An exposed phenylalanine, with an aspartate and an arginine nearby on the same helix, marks this site on the target, an HTH MarR-type domain-containing protein from Actinomycetes. The starting design is an 80-residue helical minibinder.

Target: MGERNKHEAGDHQDPTGDEAGVRELAQAADRLFYAMRRSRAATVGRSGAGLSMAQLTLLEPLSEDAGGDGLPVGKLAAVAEVSVPTATRMLKQLEAAGMVTRQRSPHDDRQVLVRLTADGADRLAAMRTELRARQSEALAHFTPLERRELAAQLQRLAGVIGDTVPRPGGRQTGQR

Starting binder: SFFEDLIKEAEETLSKMKPKIRKKTLKKFDDIRKADLESLGKAFQDFRKFLRSVDDENVTEILGFIQQLFFRVFLERASQ

Predicted complex (target, then binder):
Amino acid sequence: MGERNKHEAGDHQDPTGDEAGVRELAQAADRLFYAMRRSRAATVGRSGAGLSMAQLTLLEPLSEDAGGDGLPVGKLAAVAEVSVPTATRMLKQLEAAGMVTRQRSPHDDRQVLVRLTADGADRLAAMRTELRARQSEALAHFTPLERRELAAQLQRLAGVIGDTVPRPGGRQTGQR
Amino acid sequence: SFFEDLIKEAEETLSKMKPKIRKKTLKKFDDIRKADLESLGKAFQDFRKFLRSVDDENVTEILGFIQQLFFRVFLERASQ
């Protein structure tokens, strides 16, 4: 019983007494993150295609560059938030697996551009379709009104996090 | 505890990392776990910066775990 050292000093009669609601939110969030990780892992592993989540993330910009000249390795690394050497090694693996080609840029032959092969694009699209189907199944349990309400609450939560957690390294001056 | 369970779930990924990178990665998880609201954003961004600096393919899977830890720590600190 005597757990509450701090109780009403900050004093709202609010939610310090609603520990069950906070616990429910934490448990729900844990289940959501876990479900998202399992869904992405299952999609990647189910096909037996051998793509890791890291490889899927690295290829994502190329699906939006369909029909283009390809993207430089440095841009793919930046979007995937990995080092250039890591991206290079992963792209060599993907090239060996027939997912991409790497070619010198027609505008700068020192620059290597990466493109999906036709097979790579098909395989990536199939994996994305599988992921979307799982996400759509979850959303099918919600009415349009419920989806709008959920979006509003998530946006509100994002705002609360942004207002409460100071911006890293960017405390007005950007120096630490 | 939540943190122990999260790390246990991440262990398959952590075990694939080079030993020095794995050790530093575990320390960065602990930095987020111990953060207060004022330092949480910095701990999270320092972790992401660290992952972008290392040559290890497993870093992208680690990002999902640190997002979950960030949110859990946020909830714990904001509700107190």

Every structure and outcome here is computed rather than measured, so each verdict on binding reflects how a predicted interface is judged. Each variant is built on and compared with the baseline, the best design so far.

## Variant 1

Problem: Does K42Y+V54Y hurt or help binding to the target?

Solution: It is predicted to hurt, so the baseline stays. Binder Lys42 grazes target Pro168, whereas Tyr42 rests on Pro166; Tyr54 preserves the binder loop's backbone hydrogen bond to target Ser83. Elsewhere, binder Gln45, Arg52 and Phe74 lose contacts, which may outweigh the new packing.

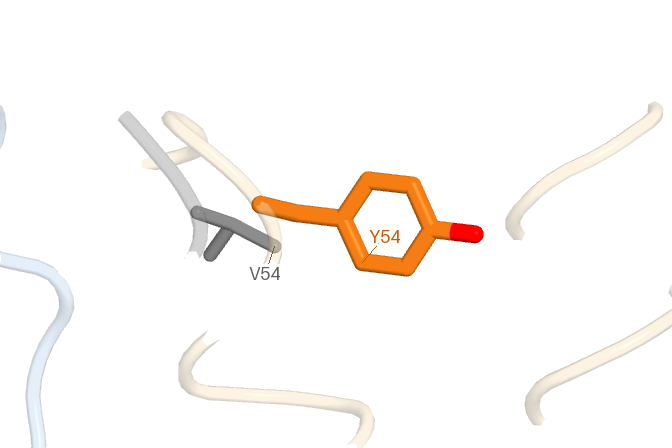
V54Y, with the old side chain gray and the new one orange; target residues, blue in close-ups, are too distant to appear here. The close-ups each come from a single predicted structure, whose polar contacts are dashed; the text follows the consensus of the predictions, so the two can differ.

## Variant 2

Problem: Is the E9R+K42Q variant a weaker or stronger partner?

Solution: Weaker, the prediction suggests, and it is dropped. Binder Arg9 still meets target Tyr34 but forfeits Glu9's salt bridge to target Arg37, plausibly setting like charges against each other. Binder Gln42 finds no lasting partner, and Gln45 and Phe74 lose packing, so blame cannot be assigned to either substitution alone.

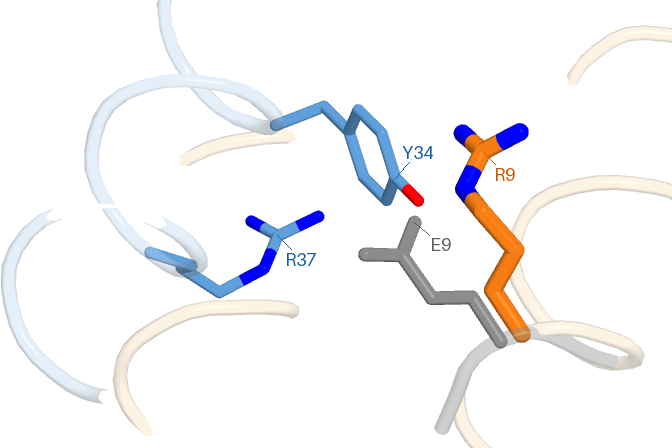
E9R beside target Tyr34 and Arg37.

## Variant 3

Problem: What is the call on T60S+Q68E: keep, cut, or indifferent?

Solution: Cut; predicted binding worsens greatly. In the baseline, binder Thr60 touches target Ala54, while Gln68 lies against target Phe33 and hydrogen-bonds to Arg37. The variant cannot be placed reliably, so its contacts are unknown. Repulsion between binder Glu68 and target Asp30 is one possible cause.

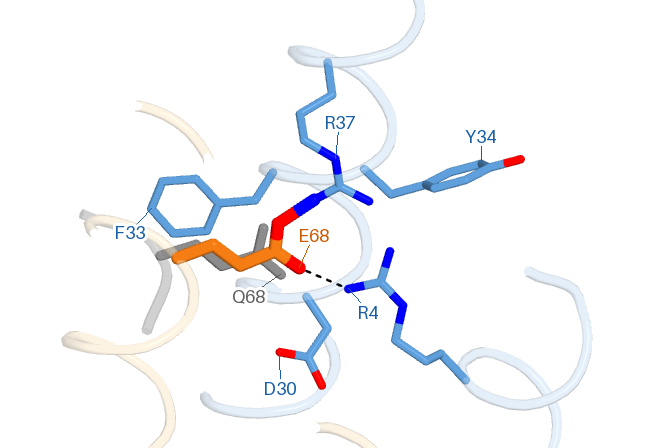
Q68E with target Asp30, Phe33, Tyr34 and Arg37.

## Variant 4

Problem: Does the Q68H variant bind more tightly or more loosely than the baseline?

Solution: More tightly, as modelled, and it becomes the baseline. Binder His68, on the fourth helix, retains target Phe33, adds packing against Ala29 and Asp30, and hydrogen-bonds to Asp30 instead of Arg37. A flat ring with polar edges seems suited to this mixed surface. Binder Glu61 now pairs with target Arg37, and binder Phe65 replaces Phe71 against Phe33.

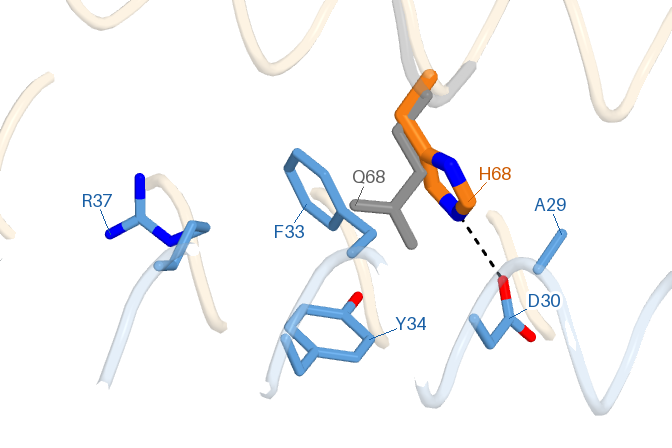
Q68H among target Ala29, Asp30, Phe33 and Arg37.

## Variant 5

Problem: Does H68E hurt or help binding?

Solution: It hurts badly in the prediction, so binder His68 stays. The ring that meets target Ala29, Asp30 and Phe33 is gone, and no trustworthy bound arrangement emerges. This substitution isolates glutamate at position 68, whose charge probably conflicts with Asp30.

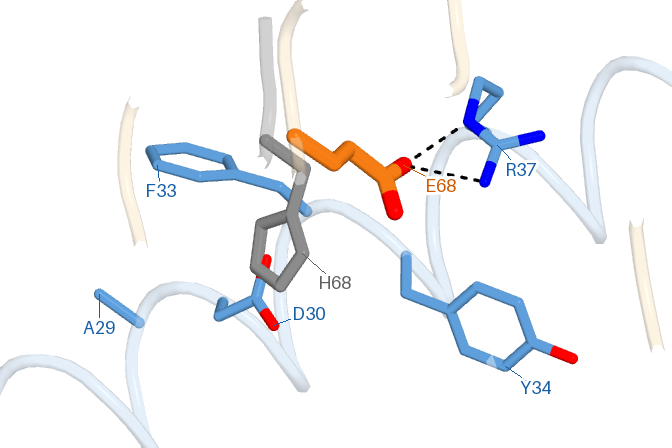
H68E among target Ala29, Asp30, Phe33 and Arg37.

## Variant 6

Problem: Does E9D make a weaker or stronger partner?

Solution: Weaker, by prediction, and the baseline holds. Binder Asp9 stays against target Tyr34 and adds a hydrogen bond to it, but loses the salt bridge to target Arg37. The charge is unchanged, so the shorter side chain probably lacks the reach.

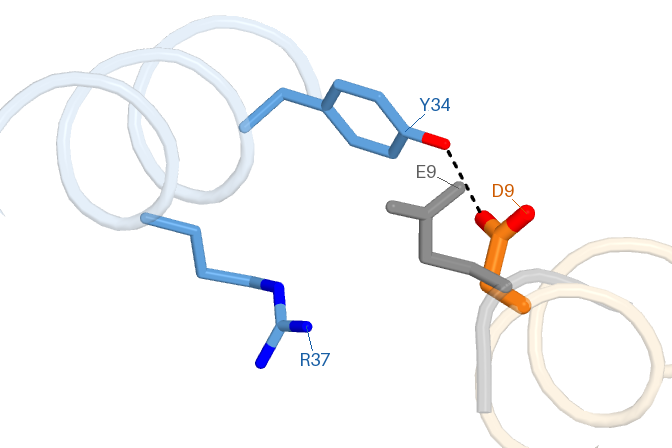
E9D beside target Tyr34 and Arg37.

## Variant 7

Problem: For E9N+T60I, is it keep, cut, or indifferent?

Solution: Keep; predicted binding improves, and both enter the baseline. Binder Thr60 reaches only target Ala54, while Ile60 also meets Thr57, Val82 and Met90, a largely nonpolar pocket. Binder Asn9 retains target Tyr34 but gives up the Arg37 salt bridge. Filling the pocket may more than repay that loss, though neither substitution is tested alone.

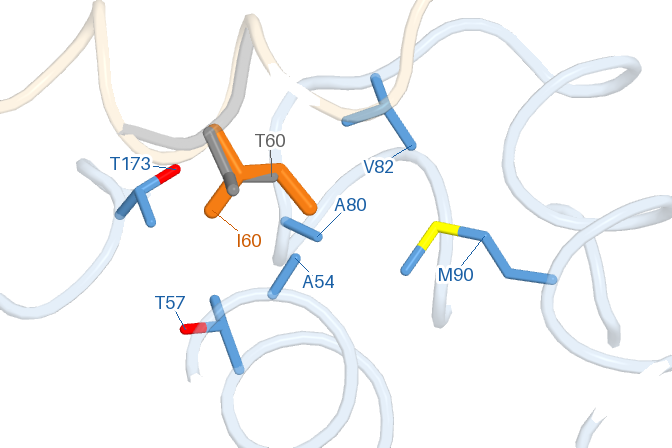
T60I among target Ala54, Thr57, Val82 and Met90.

## Variant 8

Problem: Would the Q45L variant bind more tightly or more loosely?

Solution: Neither; it is expected to bind about as well, and is not adopted. Binder Gln45 hydrogen-bonds to the backbone of target Pro166 in this baseline, whereas Leu45 makes no consistent contact. Binder Val54 also loses a backbone hydrogen bond to target Thr86. Apparently these bonds contribute little.

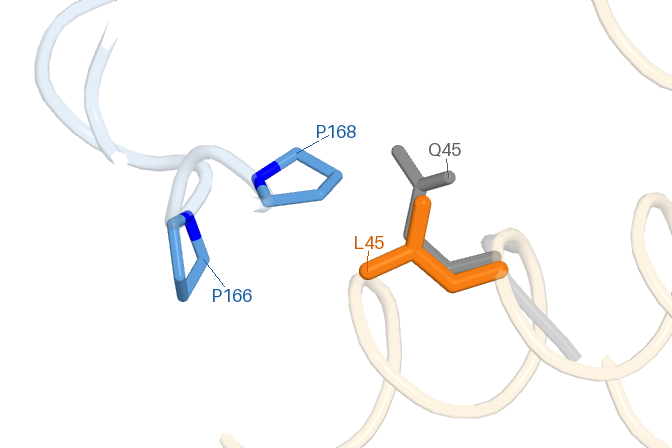
Q45L near target Pro166 and Pro168.

## Variant 9

Problem: Is binding hurt or helped by R52G+R72I?

Solution: Hurt severely, as computed; both are discarded. Binder Arg52 and Arg72 form salt bridges with target Glu81 and Asp30, respectively. Neither replacement can do so, and glycine may also loosen the third helix. The variant's placement is too uncertain to separate these explanations.

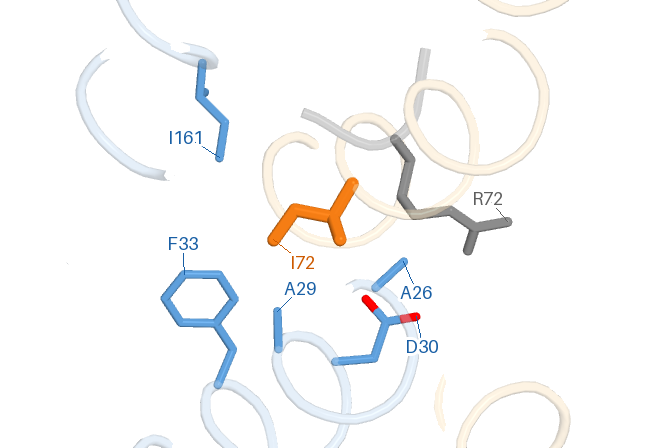
R72I with target Ala26, Ala29, Asp30 and Phe33.

## Variant 10

Problem: Is the E57A+L63R variant a weaker or stronger partner?

Solution: Apparently neither, in the prediction, so the baseline stands. Binder Ala57 loses the salt bridge to target Arg89 but still touches Met90. Binder Arg63 keeps Leu63's contact with target Glu81 and adds a hydrogen bond to the Val79 backbone. With further packing on target Thr164 and Val165, gains and losses may cancel.

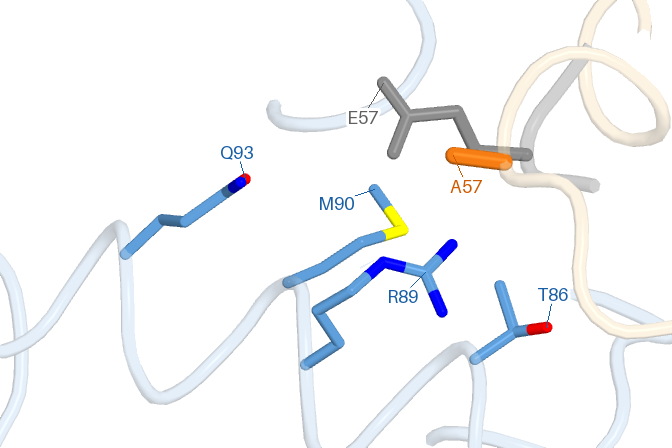
E57A near target Thr86, Arg89, Met90 and Gln93.

## Variant 11

Problem: What is the verdict on D5N+G64P: keep, cut, or indifferent?

Solution: Keep; modelled binding improves, and the pair joins the baseline. Binder Gly64 only skims target Phe33, whereas Pro64 settles against it. Binder Asn5, like Asp5, merely brushes target Tyr34. Proline's nonpolar ring against an aromatic one is a plausible source of the gain, but its contribution is not isolated.

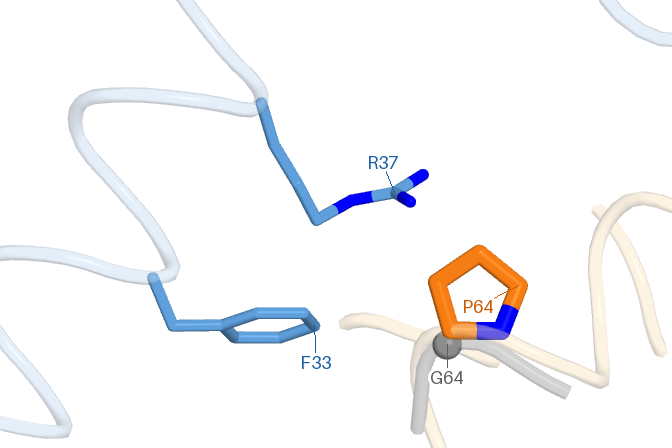
G64P beside target Phe33 and Arg37.

## Variant 12

Problem: Does the L6F variant hold the target more tightly or more loosely?

Solution: More loosely, by prediction, so Leu6 remains. Binder Leu6 lightly touches target Phe33 and Tyr34; Phe6 grazes only Tyr34, and binder Arg72 loses its packing against target Asp30. The larger ring may disturb its neighbours, though these small changes explain little.

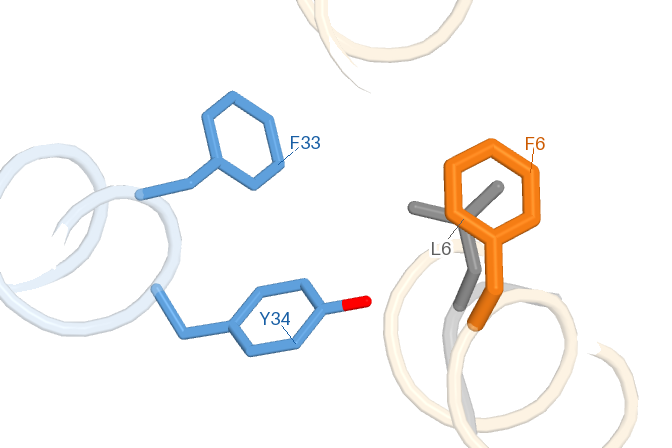
L6F near target Phe33 and Tyr34.

## Variant 13

Problem: Does R72F hurt or help binding?

Solution: It is expected to hurt, and is dropped. Binder Phe72 retains target Ala26 but loses arginine's packing and salt bridge with Asp30, while binder His68 loses target Ala29. The aspartate seems to favor a positively charged partner here.

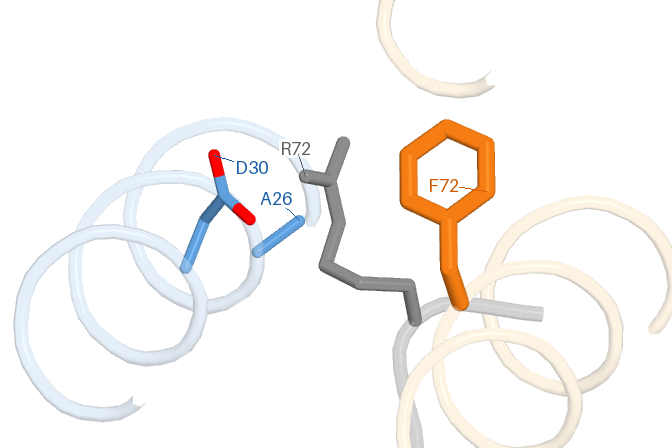
R72F beside target Ala26 and Asp30.

## Variant 14

Problem: Does I60T+H68E give a weaker or stronger partner?

Solution: Much weaker, it appears from the prediction; the baseline is unchanged. The binder gives up both Ile60, in the pocket by target Val82 and Met90, and His68, beside target Asp30 and Phe33. No dependable complex results, as with every variant carrying Glu68.

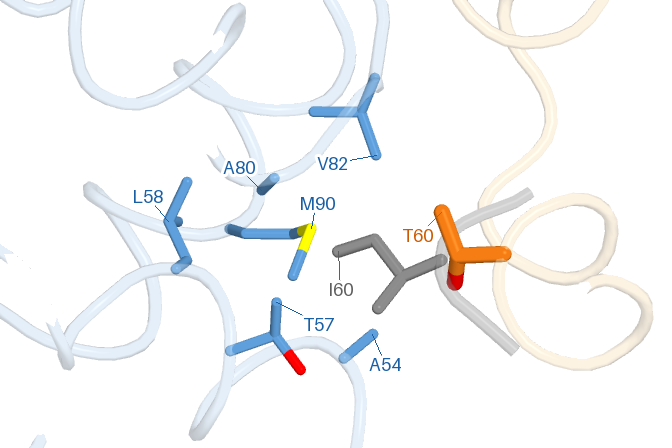
I60T among target Ala54, Thr57, Val82 and Met90.

## Variant 15

Problem: For E57D, is the call keep, cut, or indifferent?

Solution: Cut; computed binding worsens. Binder Asp57 preserves Glu57's salt bridge to target Arg89 but no longer touches Met90. That packing may matter more than the charge, since Ala57 retains it in the neutral E57A+L63R variant, although Arg63 clouds the comparison.

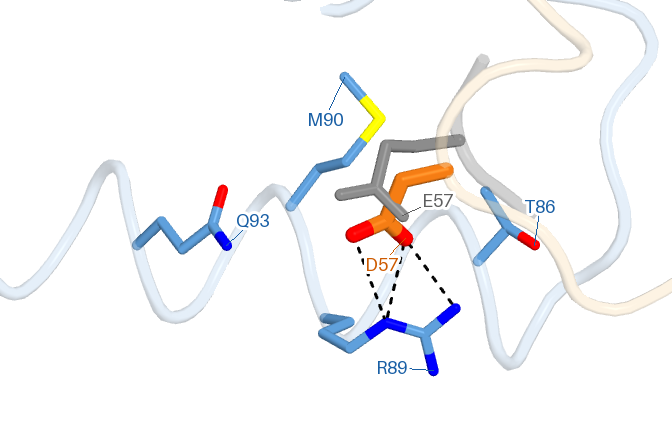
E57D near target Thr86, Arg89, Met90 and Gln93.

## Variant 16

Problem: Does R52V+L75A bind more tightly or more loosely than the baseline?

Solution: Far more loosely, as modelled, so neither substitution is kept. Binder Val52 cannot reproduce Arg52's salt bridge to target Glu81, and binder Ala75 lacks the bulk that Leu75 lays against target Leu25 and Ala26. With no credible bound structure, either loss or both could be responsible.

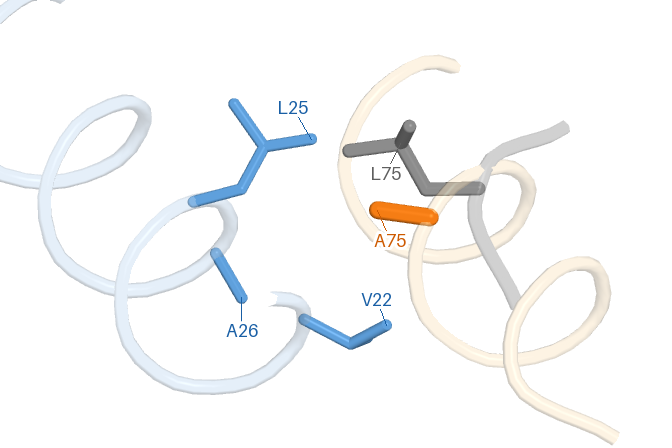
L75A with target Val22, Leu25 and Ala26.

## What this target wants

The best design carries D5N+E9N+T60I+G64P+Q68H. It is predicted to bind far better than the start, with a confidently modelled interface.

Final binder: SFFENLIKNAEETLSKMKPKIRKKTLKKFDDIRKADLESLGKAFQDFRKFLRSVDDENVIEILPFIQHLFFRVFLERASQ

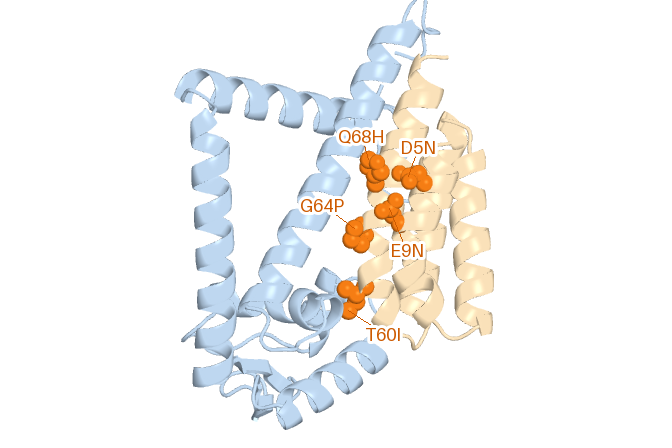
The whole final complex, with the target pale blue, the binder pale orange and side chains that differ from the start as orange spheres.

The predictions favor an interface carried by the binder's fourth helix. They favor histidine at 68, bridging target Asp30 and Phe33. Paired substitutions also support a branched nonpolar side chain at 60, filling the pocket by target Val82 and Met90, and proline at 64 against Phe33. Binder Phe70, Phe71, Phe74 and Leu75 cover the nonpolar surface around target Leu25 and Ile161, though none is tested alone.

Around this core, the favored designs match charges: binder Arg72 with target Asp30, Arg52 with target Glu81, and Glu61 with target Arg37. Position 57 appears to need a side chain that stays against target Met90. The predictions argue against shortening binder Glu9 or Glu57 to aspartate, placing phenylalanine at 6 or 72, stripping Arg52 together with Arg72 or Leu75, and, most consistently, putting glutamate at 68.